# Side-chain replacements in an antibody Fv modelled against a Thalassotalea HPt domain-containing protein

The target was an HPt domain-containing protein from Thalassotalea, and the sequence used may represent a single domain of it.

Target sequence: MEHLNTQIISEYTKALGKDVFLQTIDLYEQQAATYFTHLAEAVAKADYHAWQQHCHIMKSAAGNVGLNSLHQLLGSVEYSKDDFSQLNNELLKMRELHQLSLVELKKWLA

Starting antibody Fv: VH: EVQLVESGGGLVQPGGSLRLSCAASGFNIAIFDMHWVRQSPGKGLEWVARIWRFPTDTRYADSVKGRFTISADTSKNTAYLQMNSLRAEDTAIYYCSRAFFLGIGLPEYWGQGTLVTVSS VL: DIQMTQSPILLSASVGDRVTITCRASQDIDGDLAWYQQRTNGSPRLLIYSDSFLPSGVPSRFSGSRSGTDFTLTISSLQPEDIADYYCQQYKSDPVTFGAGTKVEIK

Predicted complex (target, then binder):
């Protein structure tokens, strides 16, 4: 629960059902691989525009499914002008936080 | 595969009503926002309405506000556009579209469209 | 409303040509710009979102770019199946609005 907005998740499952939310999370997991690929490409190309756009997209998705800590991290670095070695470190934190958040979520829904 | 099939179009007199259906397959309509967009020779592509999955909300173009209602029936995996008080300028091909997943309300997948003709 | 001005209206090119279509927004939309393809008797198909990113399944010969409020769709080597109408669309603010379209045909 440390990394979750459990109020949003509860409201979602109450309104639409747990099965619909689980389907939403399955699709989010599939698309997250694409988000991370694009962020890694932005780092490799030193492309702040692509970094900002993909942080923005992923931040919105994470927030909508209650991944609060990941939402906050993405928001904190979206407009960063730090060098790309530092942004690569932030990307590694995002990947770790993504995995931890999904483990927490699946335990909370069990 | 994602498919959207619109139906319910046809010829109707001004002041009449039609209900358009958008049958979805290959995905659960409950997890995506849905749009209606229309296309006519005079006005090109024009957004008409959107329904959000959660929290549930609806929005309409000014040209149709108060006359058209978007809805969805998740048990039938179908979206609808109820069109009342139809006018000649509502003549168009009407497409339903599935929005891009989560947080982006961009029309991503489109059906084949259904023709609505409003004429005396 | 945000007006999208698209050019050219008609583009004739040969197979293998590099094709460029432009779209100008009447105000800043950041990168909230999409491109659609519509073949004769078909429906719109999303080619580009966020001004430059391709959804899965879109051929890599399509690319998008941005300079301020000017946006460009490029087809690096025109193929016969690329004969279509092309539309830009902004989604920065409601109502979302479309360009008037560009017809691409083979000489």
């Amino acid at each position: 629960m440390e990394h979750l907005n459990t109020q949003i998740i509860s409201e979602y499952t109450k309104a639409l059902g747990k099965d619909v939310f689980l389907q939403t999370i399955d699709l989010y997991e599939q698309q997250a691989a694409t988000y991370f690929t694009h962020l890694a490409e932005a780092v490799a190309k030193a492309d702040y525009h692509a970094w900002q756009q993909h942080c923005h997209i992923m931040k919105s998705a994470a927030g909508n499914v209650g991944l609060n800590s990941l939402h906050q991290l993405l928001g904190s670095v979206e407009y960063s002008k730090d060098d790309f070695s530092q942004l690569n470190n932030e990307l590694l934190k995002m990947r770790e936080l993504h995995q931890l958040s999904l483990v927490e979520l699946k335990k909370w829904l069990a | 595969e994602v498919q959207l099939v619109e139906s319910g179009g046809g010829l109707v007199q001004p002041g009449g009503s039609l209900r358009l259906s958008c049958a979805a397959s290959g995905f659960n309509i409950a997890i995506f926002d849905m749009h209606w967009v229309r296309q006519s020779p005079g006005k090109g592509l024009e957004w008409v309405a959107r329904i959000w999955r959660f929290p549930t909300d609806t929005r309409y173009a000014d040209s149709v506000k108060g006359r058209f209602t978007i809805s969805a029936d998740t048990s039938k995996n179908t979206a609808y556009l109820q069109m009342n008080s139809l006018r000649a300028e509502d003549t168009a091909i009407y497409y339903c579209s599935r929005a891009f997943f989560l947080g982006i309300g961009l029309p991503e997948y489109w059906g084949q469209g259904t023709l609505v003709t409003v004429s005396s | 409303d945000i007006q999208m001005t698209q050019s050219p209206i008609l583009l004739s090119a040969s197979v293998g040509d590099r094709v460029t279509i432009t779209c100008r927004a009447s105000q800043d939309i950041d990168g909230d710009l999409a491109w659609y393809q519509q073949r004769t008797n078909g429906s719109p198909r999303l080619l580009i979102y966020s001004d430059s990113f391709l959804p899965s399944g879109v051929p890599s010969r399509f690319s998008g770019s941005r300079s301020g409020t000017d946006f460009t769709l490029t087809i690096s080597s025109l193929q016969p199946e690329d004969i279509a109408d092309y539309y830009c669309q902004q989604y920065k603010s409601d109502p979302v609005t479309f360009g008037a379209g560009t017809k691409v045909e083979i000489k």

In the starting model, the heavy chain covered a largely helical surface that included target Tyr12, Val20, Thr24, Leu27, Tyr28, Ala61 and Val65. The light chain lay against target His49, Ala50, Gln53, His54 and Ile57. Residues are numbered sequentially along each chain, not by an antibody numbering scheme.

All structures and binding outcomes here were predicted by computation, and none was measured. Each step made a replacement in the working design, the best design up to that point, and was judged against it.

## Step 1: light-chain F53L

The F53L variant, modelled in complex with the target, was seemingly a stronger binder and became the working design. In CDR-L2, light-chain Phe53 had rested on target Ala50, Gln53 and His54. Leucine gave up Ala50 but kept the others, while hydrogen bonds appeared between light-chain Ser52 and target Gln53, and between the heavy-chain Gly103 backbone and target Ser60. The smaller hydrophobic side chain may have let the Fv settle more favorably.

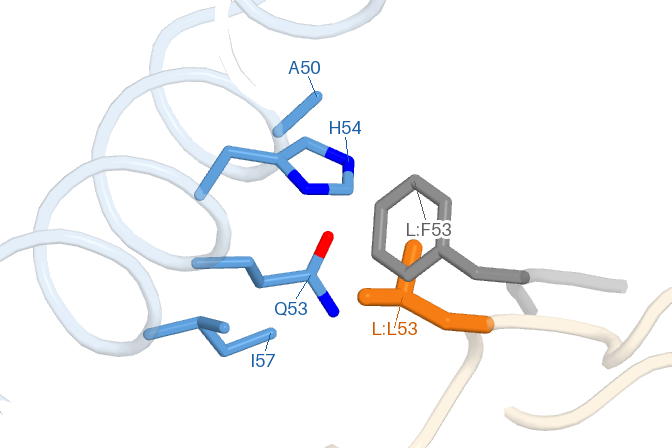
Light-chain F53L, with the old side chain in gray, the new one in orange, and target Ala50, Gln53, His54 and Ile57 in blue. Each close-up shows one of several predicted models, with close polar atoms joined by dashes; the text goes by what most predictions agree on, which may be fewer bonds.

## Step 2: light-chain D94L

When D94L was applied, binding was predicted to persist essentially unchanged, and the replacement was not kept. Neither aspartate nor leucine at this CDR-L3 position made lasting contact with the target, which probably explains why exchanging a charge for a hydrophobic group mattered so little.

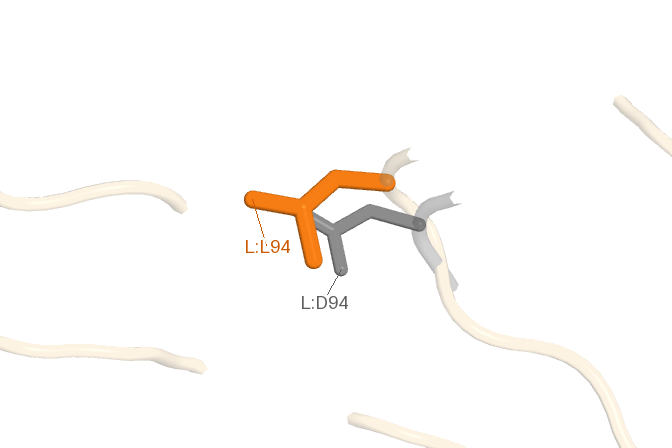
Light-chain D94L, with no target residue near enough to be drawn.

## Step 3: heavy-chain L102A

For the L102A variant, predicted binding deteriorated, so leucine stayed. From CDR-H3, heavy-chain Leu102 had reached target Thr24, Tyr28, Ala61 and Val65. Alanine retained only Ala61 of these, although its backbone formed a hydrogen bond to target Ser60. Nearby, heavy-chain Gly103 lost its bond to that serine and heavy-chain Ile104 left target Ile57, so the cost may have come from a disturbed loop as well as reduced hydrophobic contact.

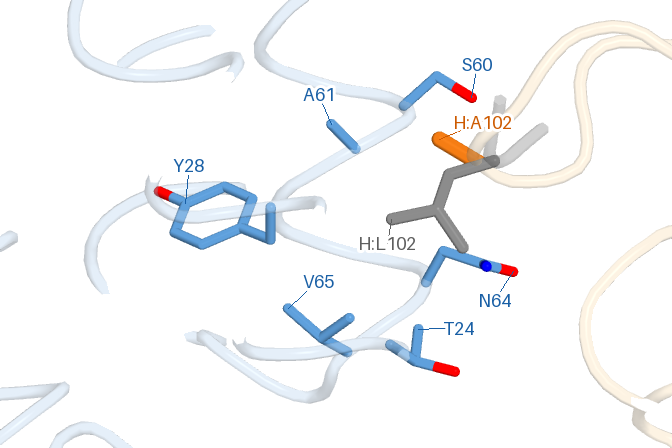
Heavy-chain L102A beside target Thr24, Tyr28, Ser60, Ala61, Asn64 and Val65.

## Step 4: heavy-chain G103P

G103P seemed to hurt modelled binding and was set aside. The backbone of heavy-chain Gly103, in CDR-H3, had been hydrogen-bonded to target Ser60, whereas proline only grazed target Ser60 and Asn64. Proline lacks an amide hydrogen and restricts backbone geometry, and either property could account for the lost bond.

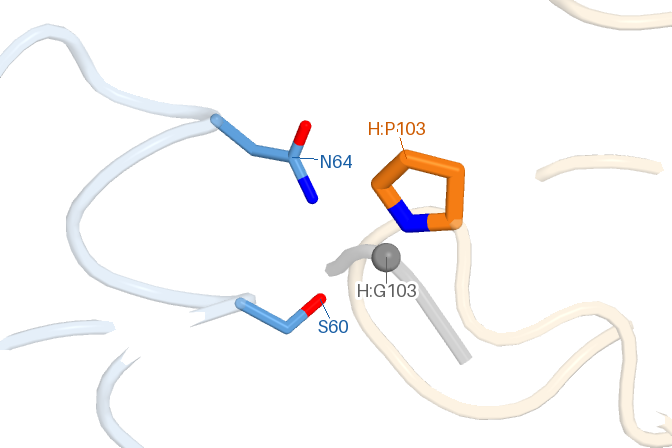
Heavy-chain G103P with target Ser60 and Asn64.

## Step 5: heavy-chain F54L

With F54L introduced, the computed verdict for binding was no appreciable change, and the working design stood. Heavy-chain Phe54, in CDR-H2, had lain against target Glu11, Tyr12 and Ala15, while leucine met Tyr12 alone. The ring's broader contact apparently brought little net benefit.

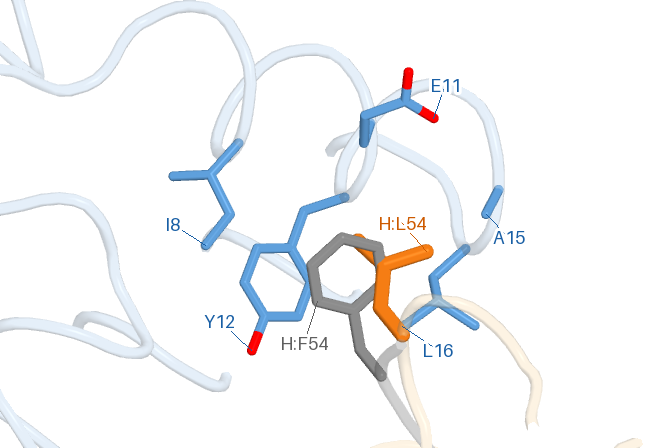
Heavy-chain F54L near target Ile8, Glu11, Tyr12, Ala15 and Leu16.

## Step 6: light-chain G31I

Modelled with the target, the G31I variant appeared to bind more strongly, and it was carried forward. Light-chain Gly31, in CDR-L1, had made no persistent contact, but isoleucine fitted against target Gln52, Gln53 and His56. Although polar, these residues offer methylene groups and a ring face that a hydrophobic side chain can cover.

Neighboring light-chain Asp30 also gained hydrogen bonds to target Gln52 and Tyr79, while coming close to the like charge of target Glu78. The new interactions presumably outweighed any repulsion.

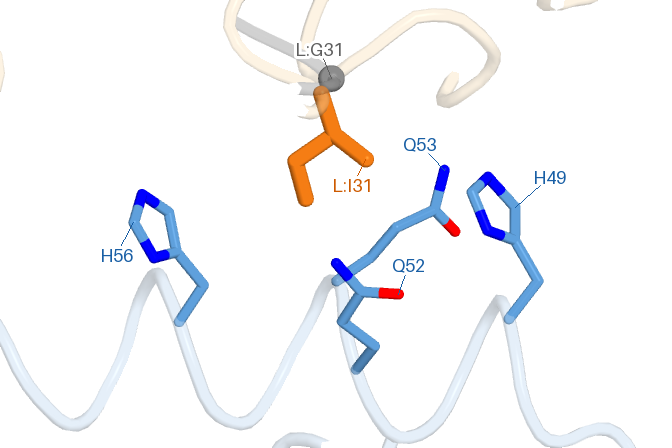
Light-chain G31I with target His49, Gln52, Gln53 and His56.

## Step 7: heavy-chain L102A

When L102A was applied to the updated working design, binding was predicted to remain about the same, and leucine was retained. Heavy-chain Leu102 had by now been touching target Thr24, Ala61, Asn64 and Val65. Alanine rested on Ala61 and made backbone hydrogen bonds to target Ser60 and Asn64. These bonds may have offset the smaller side chain, and unlike in step 3, no losses appeared elsewhere. The effect of a replacement can thus depend on the rest of the design.

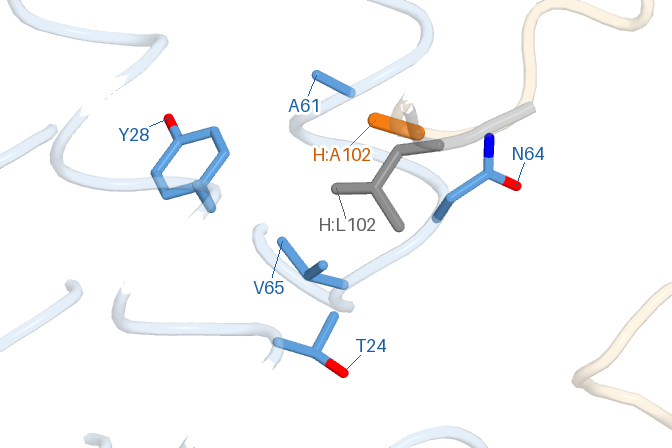
Heavy-chain L102A beside target Thr24, Tyr28, Ala61, Asn64 and Val65.

## Step 8: light-chain L53S

For the L53S variant, predicted binding deteriorated sharply, and the replacement was rejected. Light-chain Leu53 had covered target Gln53 and His54, whereas serine merely brushed Gln53. Read with step 1, this suggested a need for moderate hydrophobic bulk: leucine served better than phenylalanine, but a short, polar side chain supplied too little.

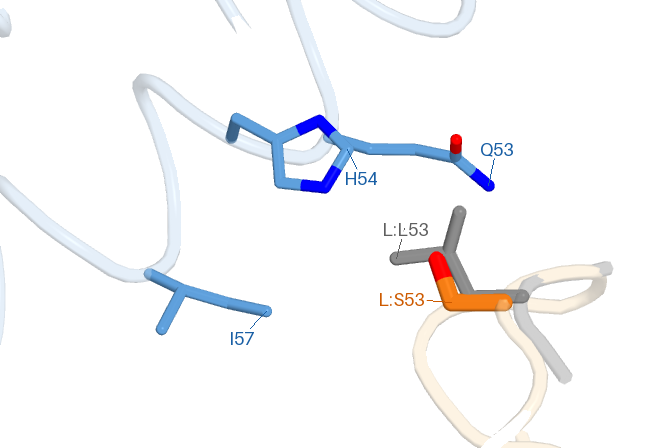
Light-chain L53S near target Gln53, His54 and Ile57.

## Step 9: light-chain D51Y

D51Y appeared to weaken computed binding, so aspartate remained. In CDR-L2, light-chain Asp51 had formed hydrogen bonds with target His49 and Gln53. Tyrosine leaned on Gln53 but made neither bond, probably because its distant hydroxyl could not stand in for a compact carboxylate.

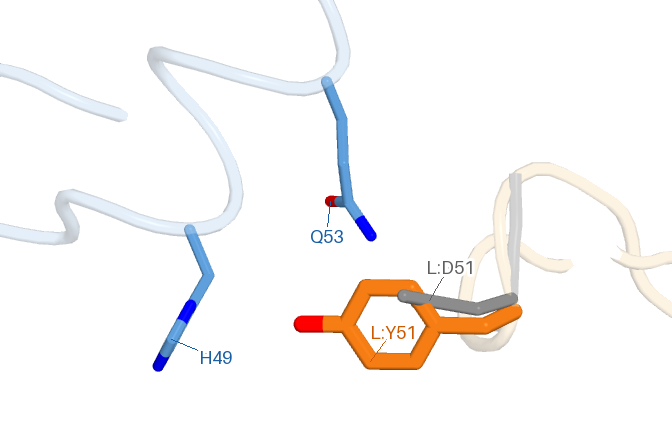
Light-chain D51Y with target His49 and Gln53.

## Step 10: heavy-chain I31L

With I31L introduced, the prediction was for little change in binding, and it was not adopted. Heavy-chain Ile31, in CDR-H1, had skimmed target Val20, Gln23, Thr24 and Leu27. Leucine sat more firmly on Gln23 and Thr24 alone, apparently an even exchange between side chains of equal size.

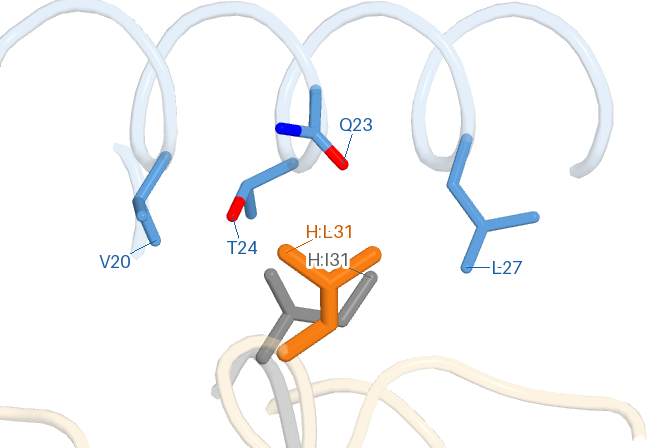
Heavy-chain I31L beside target Val20, Gln23, Thr24 and Leu27.

## Step 11: heavy-chain G103N

The modelled G103N variant was seemingly no different as a binder, and glycine stayed. At this stage heavy-chain Gly103 made only glancing contact with target Ser60 and Asn64. Asparagine found no stable partner, although the heavy-chain Leu102 backbone gained a hydrogen bond to target Asn64. The contrast with step 4 may reflect asparagine's greater backbone freedom relative to proline, or the fact that glycine no longer had a bond to lose.

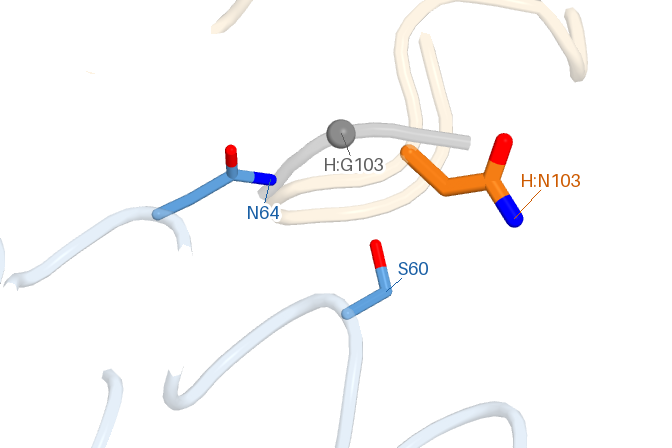
Heavy-chain G103N with target Ser60 and Asn64.

## Step 12: light-chain D32L

When D32L was applied, binding was expected to weaken, and the variant was dropped. Light-chain Asp32, in CDR-L1, had been hydrogen-bonded to target His56. Leucine still touched the histidine but could not bond to it through its side chain, suggesting that this position needed polar pairing more than simple contact.

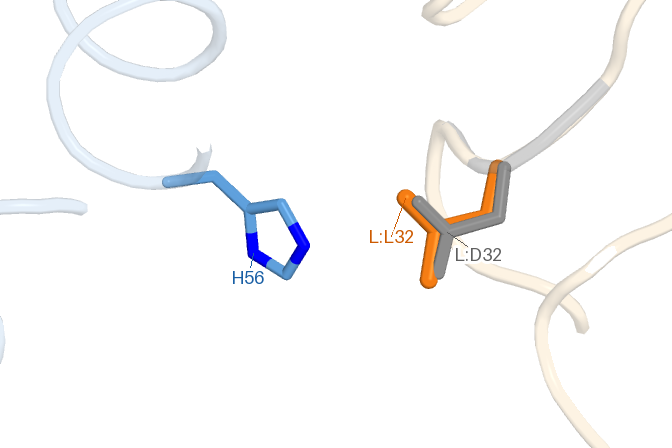
Light-chain D32L next to target His56.

## Step 13: heavy-chain F32Y

For the F32Y variant, predicted binding held roughly steady, and phenylalanine was kept. Heavy-chain Phe32, in CDR-H1, had rested against target Leu27, and tyrosine touched it more lightly. The added hydroxyl found no hydrogen-bond partner on the target and seemingly offered no advantage.

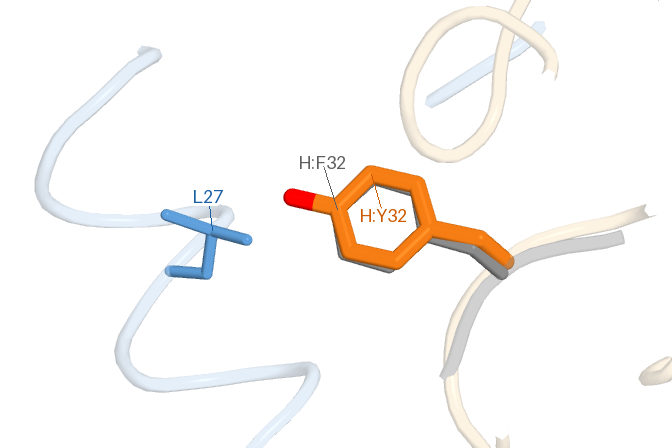
Heavy-chain F32Y next to target Leu27.

## Step 14: heavy-chain F54G

F54G seemed to help modelled binding and entered the working design. Heavy-chain Phe54 had been in contact with target Ile8, Glu11 and Tyr12, while glycine only just reached target Leu16. The gains lay with its CDR-H2 neighbors: heavy-chain Trp52 settled onto target Asn64, and heavy-chain Arg53 onto target Tyr12 and Leu16. Since leucine had been neutral in step 5, this rearrangement may have required removing the side chain altogether, or the backbone flexibility that glycine allows.

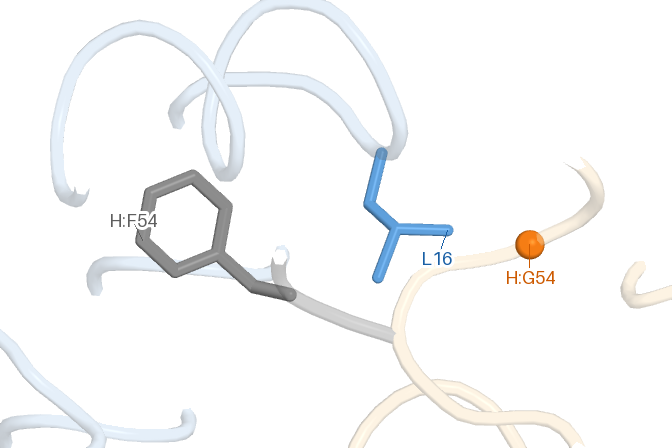
Heavy-chain F54G near target Leu16, with the previous binder superimposed on the new pose.

## Step 15: light-chain I31F

With I31F introduced, the computed verdict for binding was impairment, so isoleucine stayed. Phenylalanine preserved the contacts with target Gln52, Gln53 and His56 and added His49. However, light-chain Asp30 lost its hydrogen bond to target Gln52 and its packing against target Tyr79, and the heavy-chain Leu102 backbone lost its bond to target Ser60. The larger ring may have won its extra contact by displacing other parts of the Fv.

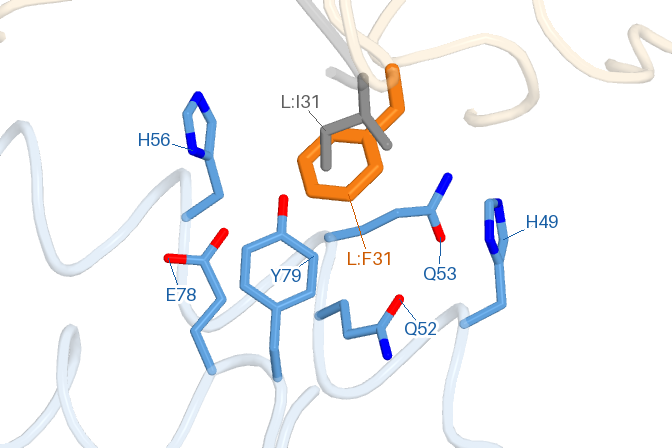
Light-chain I31F with target His49, Gln52, Gln53, His56, Glu78 and Tyr79.

## Step 16: heavy-chain L102V

The L102V variant, modelled in the complex, was seemingly a weaker binder and was not kept. Heavy-chain Leu102 had contacted target Tyr28, Ala61 and Val65, with backbone hydrogen bonds to target Ser60 and Asn64. Valine retained only the Ala61 contact, and heavy-chain Ala30 parted from target Val20. Alanine, though shorter, had made backbone bonds, so valine's branching close to the main chain may have hindered that compensation.

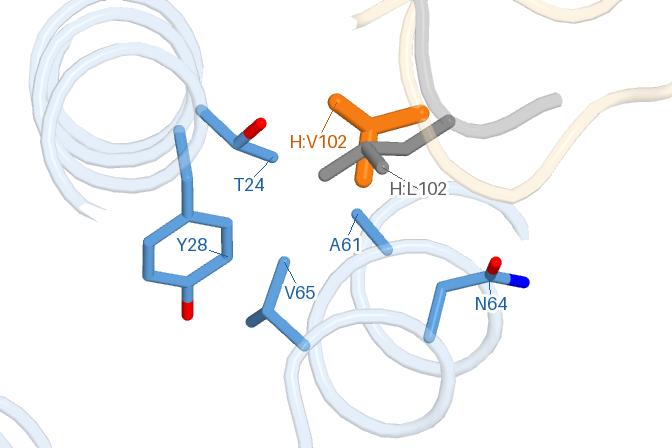
Heavy-chain L102V beside target Thr24, Tyr28, Ala61, Asn64 and Val65.

## Light-chain G31I + light-chain F53L + heavy-chain F54G

The best design combined the replacements from steps 1, 6 and 14. It was predicted to bind far better than the starting Fv, and its interface was modelled with confidence.

Final antibody Fv: VH: EVQLVESGGGLVQPGGSLRLSCAASGFNIAIFDMHWVRQSPGKGLEWVARIWRGPTDTRYADSVKGRFTISADTSKNTAYLQMNSLRAEDTAIYYCSRAFFLGIGLPEYWGQGTLVTVSS VL: DIQMTQSPILLSASVGDRVTITCRASQDIDIDLAWYQQRTNGSPRLLIYSDSLLPSGVPSRFSGSRSGTDFTLTISSLQPEDIADYYCQQYKSDPVTFGAGTKVEIK

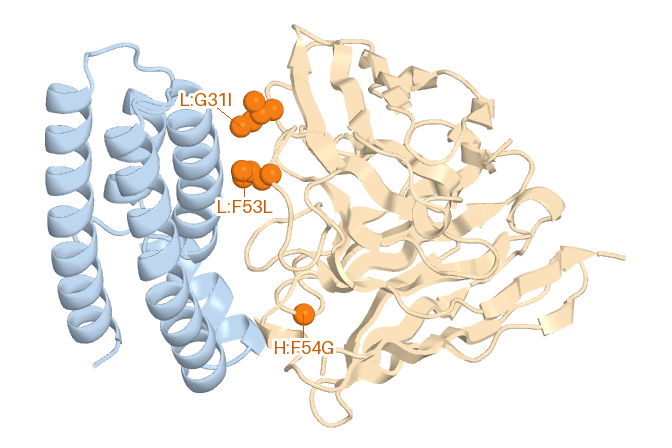
The whole final complex, with the target in pale blue, the binder in pale orange, and the replacements light-chain G31I + F53L and heavy-chain F54G as orange spheres.

## What the predictions favor against this target

Along the target helix bearing His49 to His56, the predictions favor medium-sized aliphatic side chains alongside hydrogen-bonding ones. Light-chain Ile31 and Leu53 supplied the packing, while light-chain Asp30, Asp32, Asp51 and Ser52 supplied polar partners. The choices to avoid are phenylalanine at light-chain 31 or 53, leucine at 32, tyrosine at 51 and, above all, serine at 53.

In the heavy chain, Phe101 spanned target Thr24, Leu27, Tyr28 and Gln31, though no replacement tested its importance. Beside it, the predictions favor leucine at heavy-chain 102, reaching target Tyr28, Ala61 and Val65 with its backbone bonded to target Ser60 and Asn64. They disfavor valine there and proline at heavy-chain 103, and alanine at 102 was at best neutral. Conservative replacements at heavy-chain 31 and 32 made little difference. At heavy-chain 54, the predictions favor glycine over a bulky side chain, probably because it lets heavy-chain Trp52 and Arg53 lie against the target.